Mutations in a minibinder against a SocA-like Panacea domain protein

The target is the antitoxin SocA-like Panacea domain-containing protein from Alphaproteobacteria.

Target sequence: MTPRQELVLAALSAGQSNSELSPVQAQKLFFLIDKNVALALGGQQFNFEPYDYGPFDSAVYSDLDWLSVPQEGSVEIVRSGRYRTYRLTQRGLQLGQQRLDQLDPETRSYFGRAKDWVKSLSFQDLVRSIYQAYPETRANSIFRG

Starting binder sequence, 63 residues: SDDEEEEARARARVYAALVARLRRRGGKPALLQERVRRRGRTYLYTLAAKADGSRSFVLVRVQ

Backbone model:
């Protein structure tokens, strides 16, 4: 498990909401972390670029996929038709909370607030809100909302 | 301390300004931010409005 993958577990474990994230919620959560708390983390963790629905880095999916392999056993991918969600296993929650406790208080608070916020919104409201806060992320958008 | 009082005043001012911005937008879900430079450091305040109307407000140092 890489240091970045520990931070992925920490972010999913944070806040008051459950750990289940859609793909767009995961992408936006780590985008917000990179934009706002990179200093506290020793630098930017991902390389987000504008894509169909805003900022995107396929490495977010690669980390979640790696964390879901049986040997890691930290993430579960739940599939329903063409949709998927990511959530923490009990092991993933434990490791994520352990890592979260190592962050300074304001960074830990940001992880929780950002995660709870992305989970509180519909797809449409989340994408719109990110475009409004970060207009540069619209460059390749196909979003109509 | 003076730093704690200064932070508290900045927090209150920024919160009021961001809430006013949120109200002008009709109260829709939003992420509103303001940067404040204080004593050589840069702080980012974030007001996050959720679908149910609840809000969170957080400060982080960014520089």
């Amino acid at each position: 498990m890489t240091p970045r993958q520990e931070l992925v577990l920490a972010a999913l474990s944070a806040g008051q909401s459950n750990s289940e994230l859609s793909p767009v919620q995961a992408q936006k959560l780590f985008f917000l972390i990179d934009k706002n708390v990179a200093l506290a983390l020793g630098g930017q963790q991902f390389n987000f670029e504008p894509y169909d629905y805003g900022p995107f880095d396929s490495a977010v999916y690669s980390d979640l996929d790696w964390l879901s392999v049986p040997q890691e056993g930290s993430v579960e991918i739940v599939r329903s038709g063409r949709y998927r969600t990511y959530r923490l296993t009990q092991r993933g929650l434990q490791l994520g909370q352990q890592r979260l406790d190592q962050l300074d208080p304001e960074t830990r608070s940001y992880f929780g607030r950002a995660k709870d916020w992305v989970k509180s919104l519909s797809f449409q409201d989340l994408v719109r809100s990110i475009y409004q806060a970060y207009p540069e992320t619209r460059a390749n958008s196909i979003f109509r909302g | 301390s003076d730093d704690e009082e200064e932070e508290a005043r900045a927090r209150a001012r920024v919160y009021a300004a961001l809430v006013a911005r949120l109200r002008r937008r009709g109260g829709k879900p939003a992420l509103l931010q303001e940067r404040v430079r204080r004593r050589g450091r840069t702080y980012l305040y974030t007001l996050a409005a959720k679908a149910d109307g609840s809000r969170s407000f957080v400060l982080v140092r960014v520089q």

All structures here are computed models of the complex, and all binding outcomes are predictions drawn from them, not measurements.

With Q33G/L44Y in round 1, the complex seems far more loosely bound in the model. In the starting binder, Q33 on the first strand hydrogen bonds to target N36 and Y134, and L44 on the second strand rests against N36. Glycine cannot supply those side-chain bonds, and tyrosine may crowd N36. The variant has no reliable placement on the target, and the two effects cannot be separated.

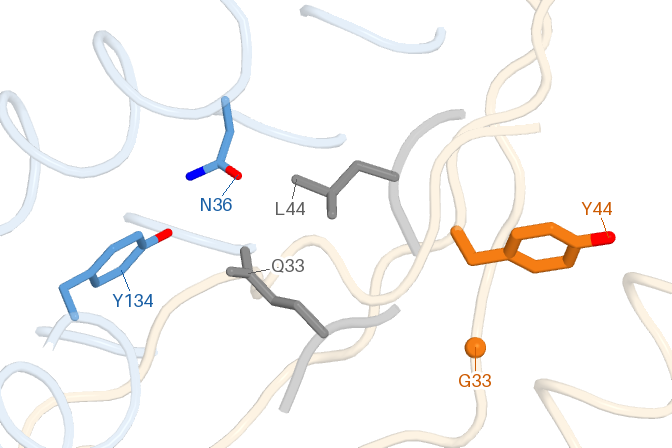
Q33G/L44Y overlaid on the earlier pose near target N36 and Y134, with old side chains gray, new ones orange and target residues blue. In every panel, a dashed line is a polar contact in that particular model; only those that persist from model to model count as bonds in the text.

In round 2, A30F probably impairs recognition of the target severely, per the model. Binder A30, on the first strand, only grazes target W117 and S129. The phenylalanine variant cannot be placed with confidence, which suggests too little room for a large ring.

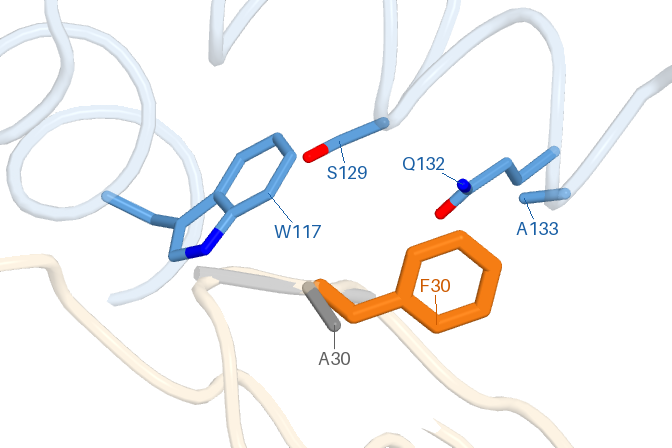
A30F with target W117, S129, Q132 and A133.

Swapped into the starting design in round 3, L31G sharply impairs predicted binding. Binder L31 lies against target W117 and A133. Glycine removes that hydrophobic cover and makes the first strand more flexible, either of which could explain why no dependable pose emerges.

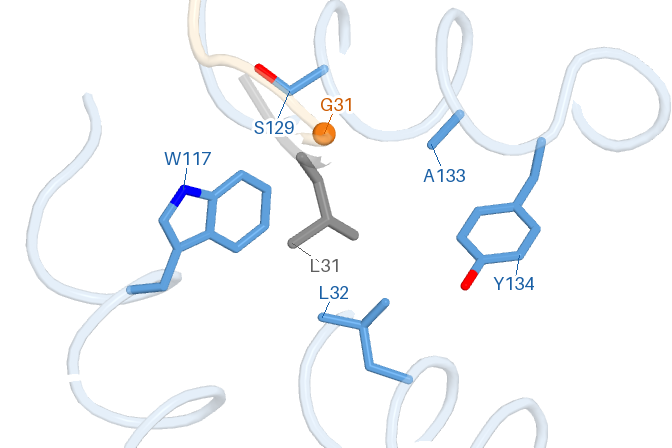
L31G overlaid on the earlier pose near target L32, W117, A133 and Y134.

Bearing A49P in round 4, the binder is expected to bind much less strongly. The backbone of A49, on the second strand, hydrogen bonds to target W117. Proline restricts the backbone and lacks an amide hydrogen, so it may distort the strand that presents this bond. The model settles on no clear arrangement.

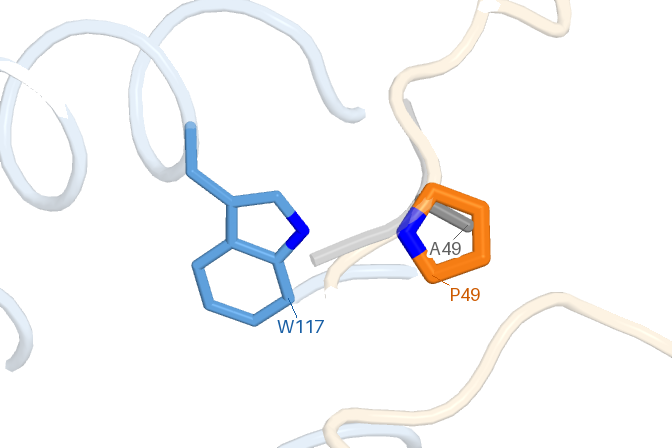
A49P with target W117.

Round 5 evaluates A49L/L59M, and this binder is predicted to bind more strongly than the starting design. L49 keeps the backbone bond to target W117, and M59 on the third strand brushes target E106 just as leucine does. Elsewhere, binder R61 gains contact with target L39. The contacts of the mutated residues do not explain the gain, and neither can be credited alone. Both are carried forward in the working design.

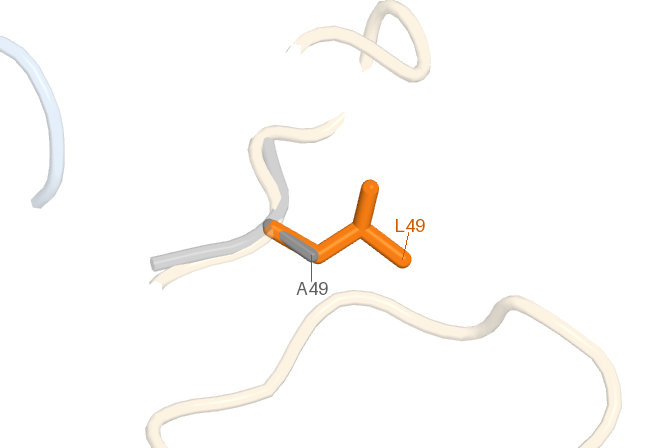
A49L, with no target residue close enough to be drawn.

With K28R/L31V/A48L in round 6, the modeled complex seems more tightly bound. In the binder loop before the first strand, R28 lies against target R128, which lysine hardly reaches. This brings like charges together, while binder R25 moves out of a similar pairing with R128. V31 keeps target W117 and A133 but gives up the contact that leucine makes with target L32 in the round 5 design. On the second strand, L48 retains alanine's contact with W117 and also reaches target R113. Fuller hydrophobic packing there is a plausible benefit, although the mutations are not tested apart. All three join the working design.

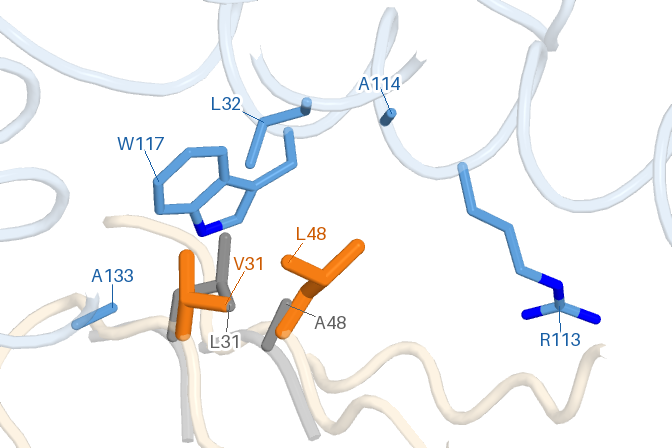
L31V and A48L with target L32, R113, A114, W117 and A133.

In round 7, the model indicates that R28W/A30R probably impairs recognition greatly. The mutations replace the binder arginine lying against target R128 with a rigid ring, and put a long, charged side chain where alanine skims target W117 and S129. No trustworthy pose results. Crowding at position 30 would agree with round 2, but W28 may also contribute.

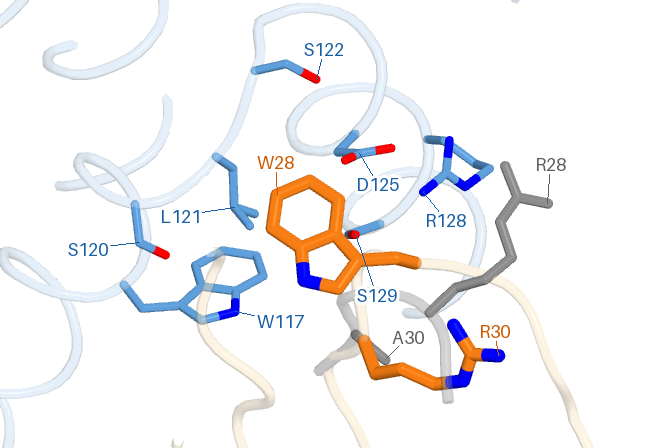
R28W/A30R overlaid on the earlier pose near target W117, D125, R128 and S129.

Introduced into the working design in round 8, K50Y/S56E is predicted to weaken binding severely. Binder K50 lies along target D116, W117 and S120, and S56 on the third strand sits against target R113. Glutamate might be expected to pair with that arginine, yet the variant's placement is uncertain. Either new side chain may be too large for its site.

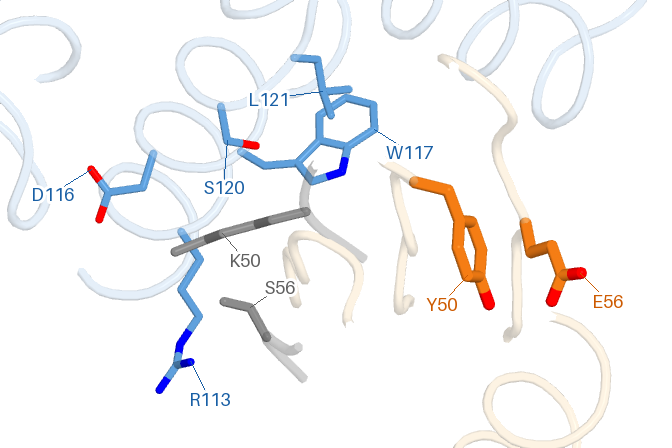
K50Y/S56E overlaid on the earlier pose near target R113, D116, W117 and S120.

Bearing R28Y/F57W/V58L in round 9, the binder binds far less strongly in the prediction. Beforehand, binder R28 meets target R128, F57 lightly touches target R113, and V58 fits against target Y110 and R113. Enlarging neighboring third-strand residues could disturb their fit to the target helix, but without a credible pose the cause stays open.

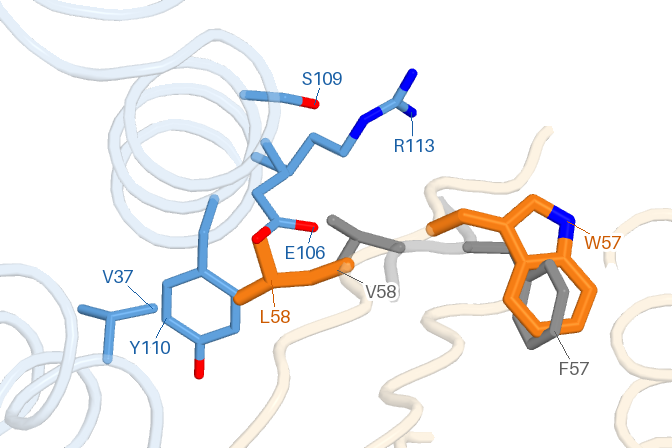
F57W and V58L overlaid on the earlier pose near target E106, S109, Y110 and R113.

Round 10 tests L44I, which is predicted to bind more weakly than the working design. Leucine rests against target N36, whereas isoleucine, branching closer to the backbone, scarcely reaches it. Binder A30 gains a backbone hydrogen bond to target W117, but V31 loses target A133. Since the two isomers are similarly hydrophobic, shape appears to matter at position 44. Leucine is retained.

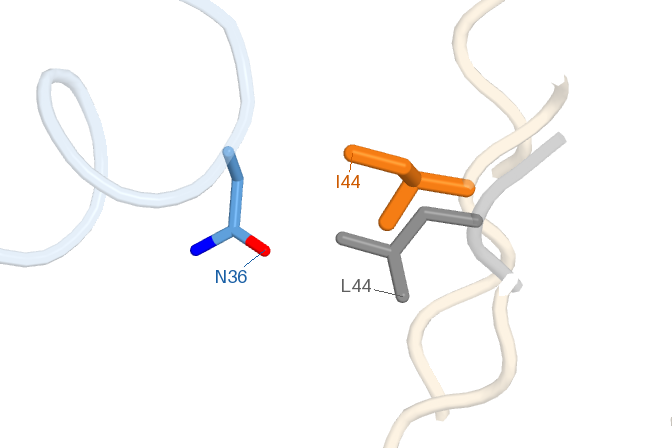
L44I with target N36.

With K50A in round 11, the predicted complex seems about as tightly bound. Lysine's packing on target D116, W117 and S120 gives way to faint contacts with W117, S120 and L121. The long side chain and its charge therefore seem to add little, and their removal alone is unlikely to explain round 8. The working design keeps K50.

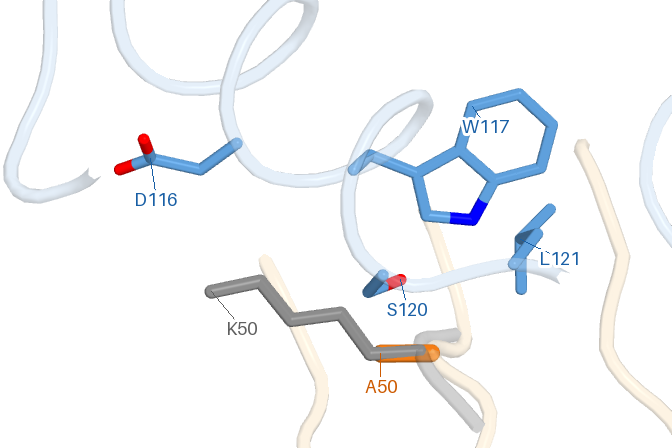
K50A with target D116, W117, S120 and L121.

Per the model, F57S in round 12 probably causes a large loss of recognition. Binder F57 makes only a glancing contact with target R113, so its interface contacts do not explain why the serine variant lacks a convincing pose. The ring may instead support the binder's own fold and hold the third strand in position.

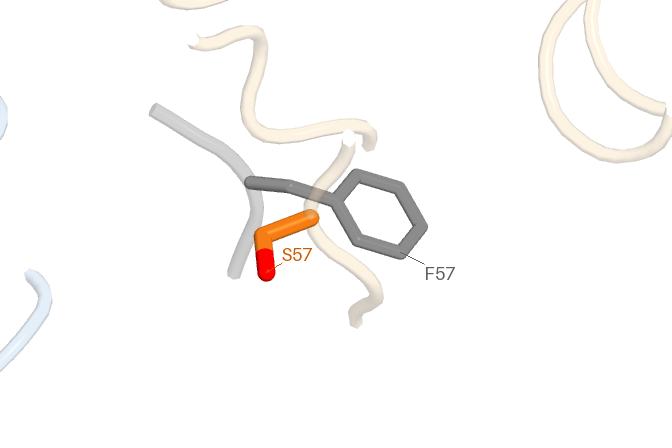
F57S, with no target residue close enough to be drawn.

Placed in the working design in round 13, Q33L/L48I/S56A strongly impairs computed binding. Leucine cannot reproduce the hydrogen bonds from binder Q33 to target N36 and Y134. Isoleucine reshapes the side chain lying on target R113 and W117, and alanine removes the serine hydroxyl beside R113. The pose becomes unreliable. As in round 1, the loss accompanies replacement of Q33, but that change is again not isolated.

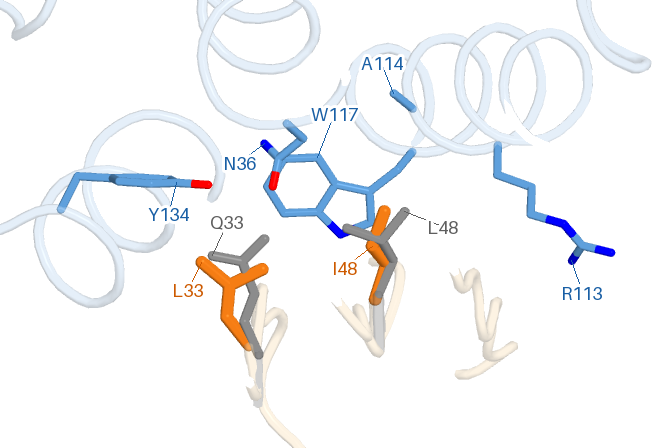
Q33L and L48I overlaid on the earlier pose near target N36, R113, W117 and Y134.

Bearing A30V/V60F in round 14, the binder is expected to bind much more weakly. Binder V60, on the third strand, nestles against target V37, E106 and Y110, where a phenyl ring may not fit. Valine also adds bulk at position 30, beside target W117 and S129. The model finds no secure placement, and either mutation could be responsible.

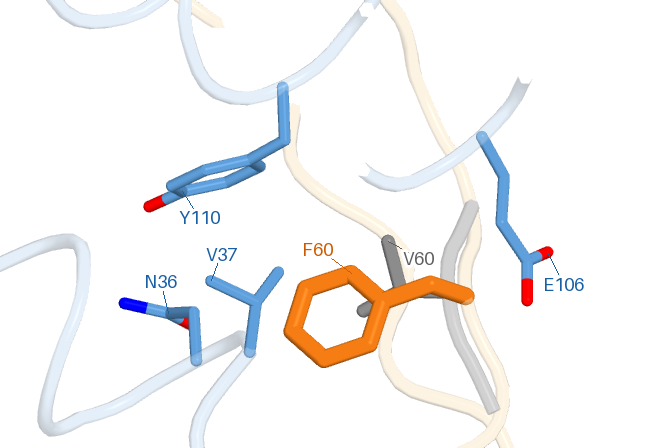
V60F overlaid on the earlier pose near target N36, V37, E106 and Y110.

Round 15 evaluates the reversion R28K, and this binder is predicted to bind about as strongly as the working design. Lysine withdraws to a marginal contact with target R128, giving up both the packing and the close pairing of like charges. These effects may cancel, or both may be minor. The gain in round 6 thus more likely comes from L31V, A48L or both. R28 stays in the working design.

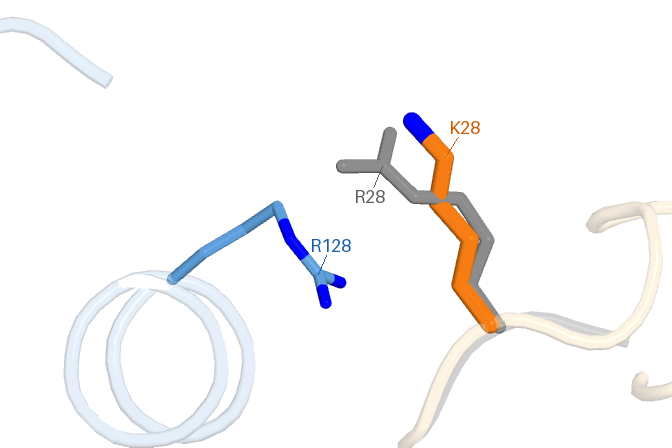
R28K with target R128.

With R28N/S56Q in round 16, the modeled complex seems far looser. Asparagine shortens and neutralizes the binder side chain next to target R128, while glutamine lengthens the one against target R113. No firm pose is obtained. Round 15 suggests that packing on R128 is dispensable, which casts suspicion on Q56, though the loss of positive charge at position 28 could also matter.

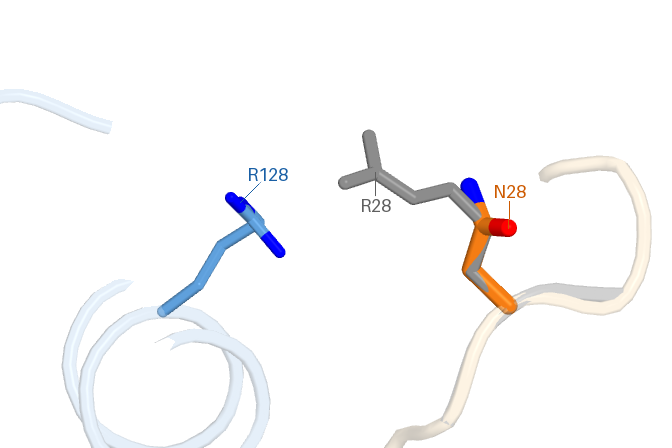
R28N with target R128.

In round 17, A30P/L44Q/V58F probably impairs recognition severely, according to the model. Proline constrains the binder's first strand near target W117, glutamine replaces the leucine against target N36 with a polar group, and phenylalanine adds bulk where valine meets target Y110 and R113. Each could disrupt the fit, and the variant's pose is too uncertain to distinguish among them.

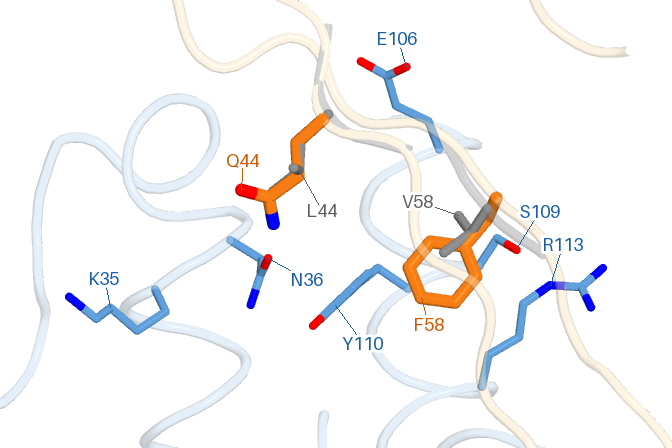
L44Q and V58F overlaid on the earlier pose near target N36, S109, Y110 and R113.

Swapped into the working design in round 18, L48F boosts predicted binding. Phenylalanine keeps leucine's contacts with target R113 and W117 and extends to Y110 and A114. Binder A30 gains a backbone hydrogen bond to W117 and V58 gains contact with target S109, while V31 loses target A133. The same A30 and V31 shifts occur in the weaker L44I variant, so the likelier explanation is that the ring fills a largely nonpolar patch between the target's aromatic residues. F48 is kept.

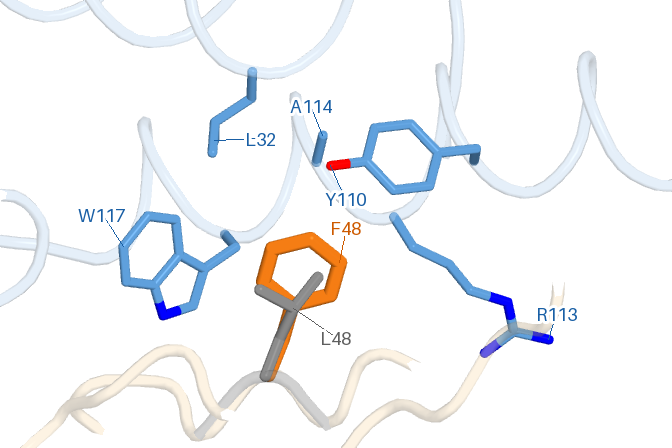
L48F with target L32, Y110, R113, A114 and W117.

The round 18 design is the best overall. It differs from the start by K28R/L31V/A48F/A49L/L59M, is predicted to bind far more strongly, and has a confidently modeled interface.

Final binder sequence: SDDEEEEARARARVYAALVARLRRRGGRPAVLQERVRRRGRTYLYTLFLKADGSRSFVMVRVQ

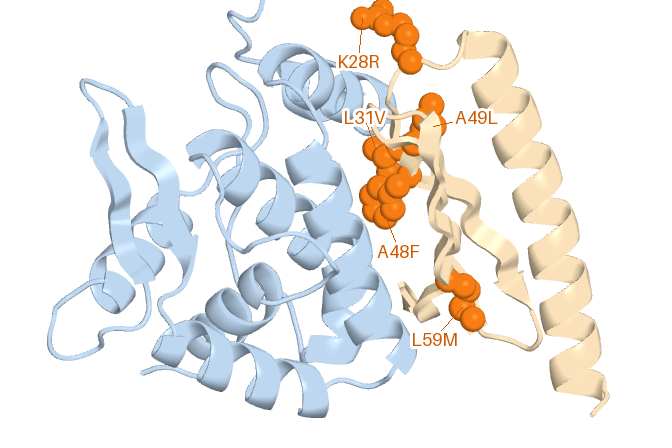
The whole final complex, with the target pale blue, the binder pale orange and side chains that differ from the start as orange spheres.

The predictions favor a binder whose strands cover the helical target surface running through Y110, R113, A114 and W117. Binder position 48 offers the clearest gain, with phenylalanine preferred to leucine. Target W117 also takes a hydrophobic side chain from position 31, where valine or leucine serves, and backbone hydrogen bonds from positions 30 and 49. Beside target N36, the models favor leucine at binder position 44 and are consistent with keeping Q33 for its bonds to N36 and Y134.

Small residues appear safest at binder positions 30, 56, 58 and 60, as alanine, serine, valine and valine, although the evidence for the last three comes only from combined mutations. Binder P29, which contacts target L121, D125, R128 and S129, and R25, which hydrogen bonds to target Q132, are untested. Position 28 accepts lysine or arginine, and position 50 accepts lysine or alanine. The predictions argue against a large ring at 30, glycine at 31, isoleucine at 44, proline at 49, and serine in place of F57, even though F57 hardly contacts the target.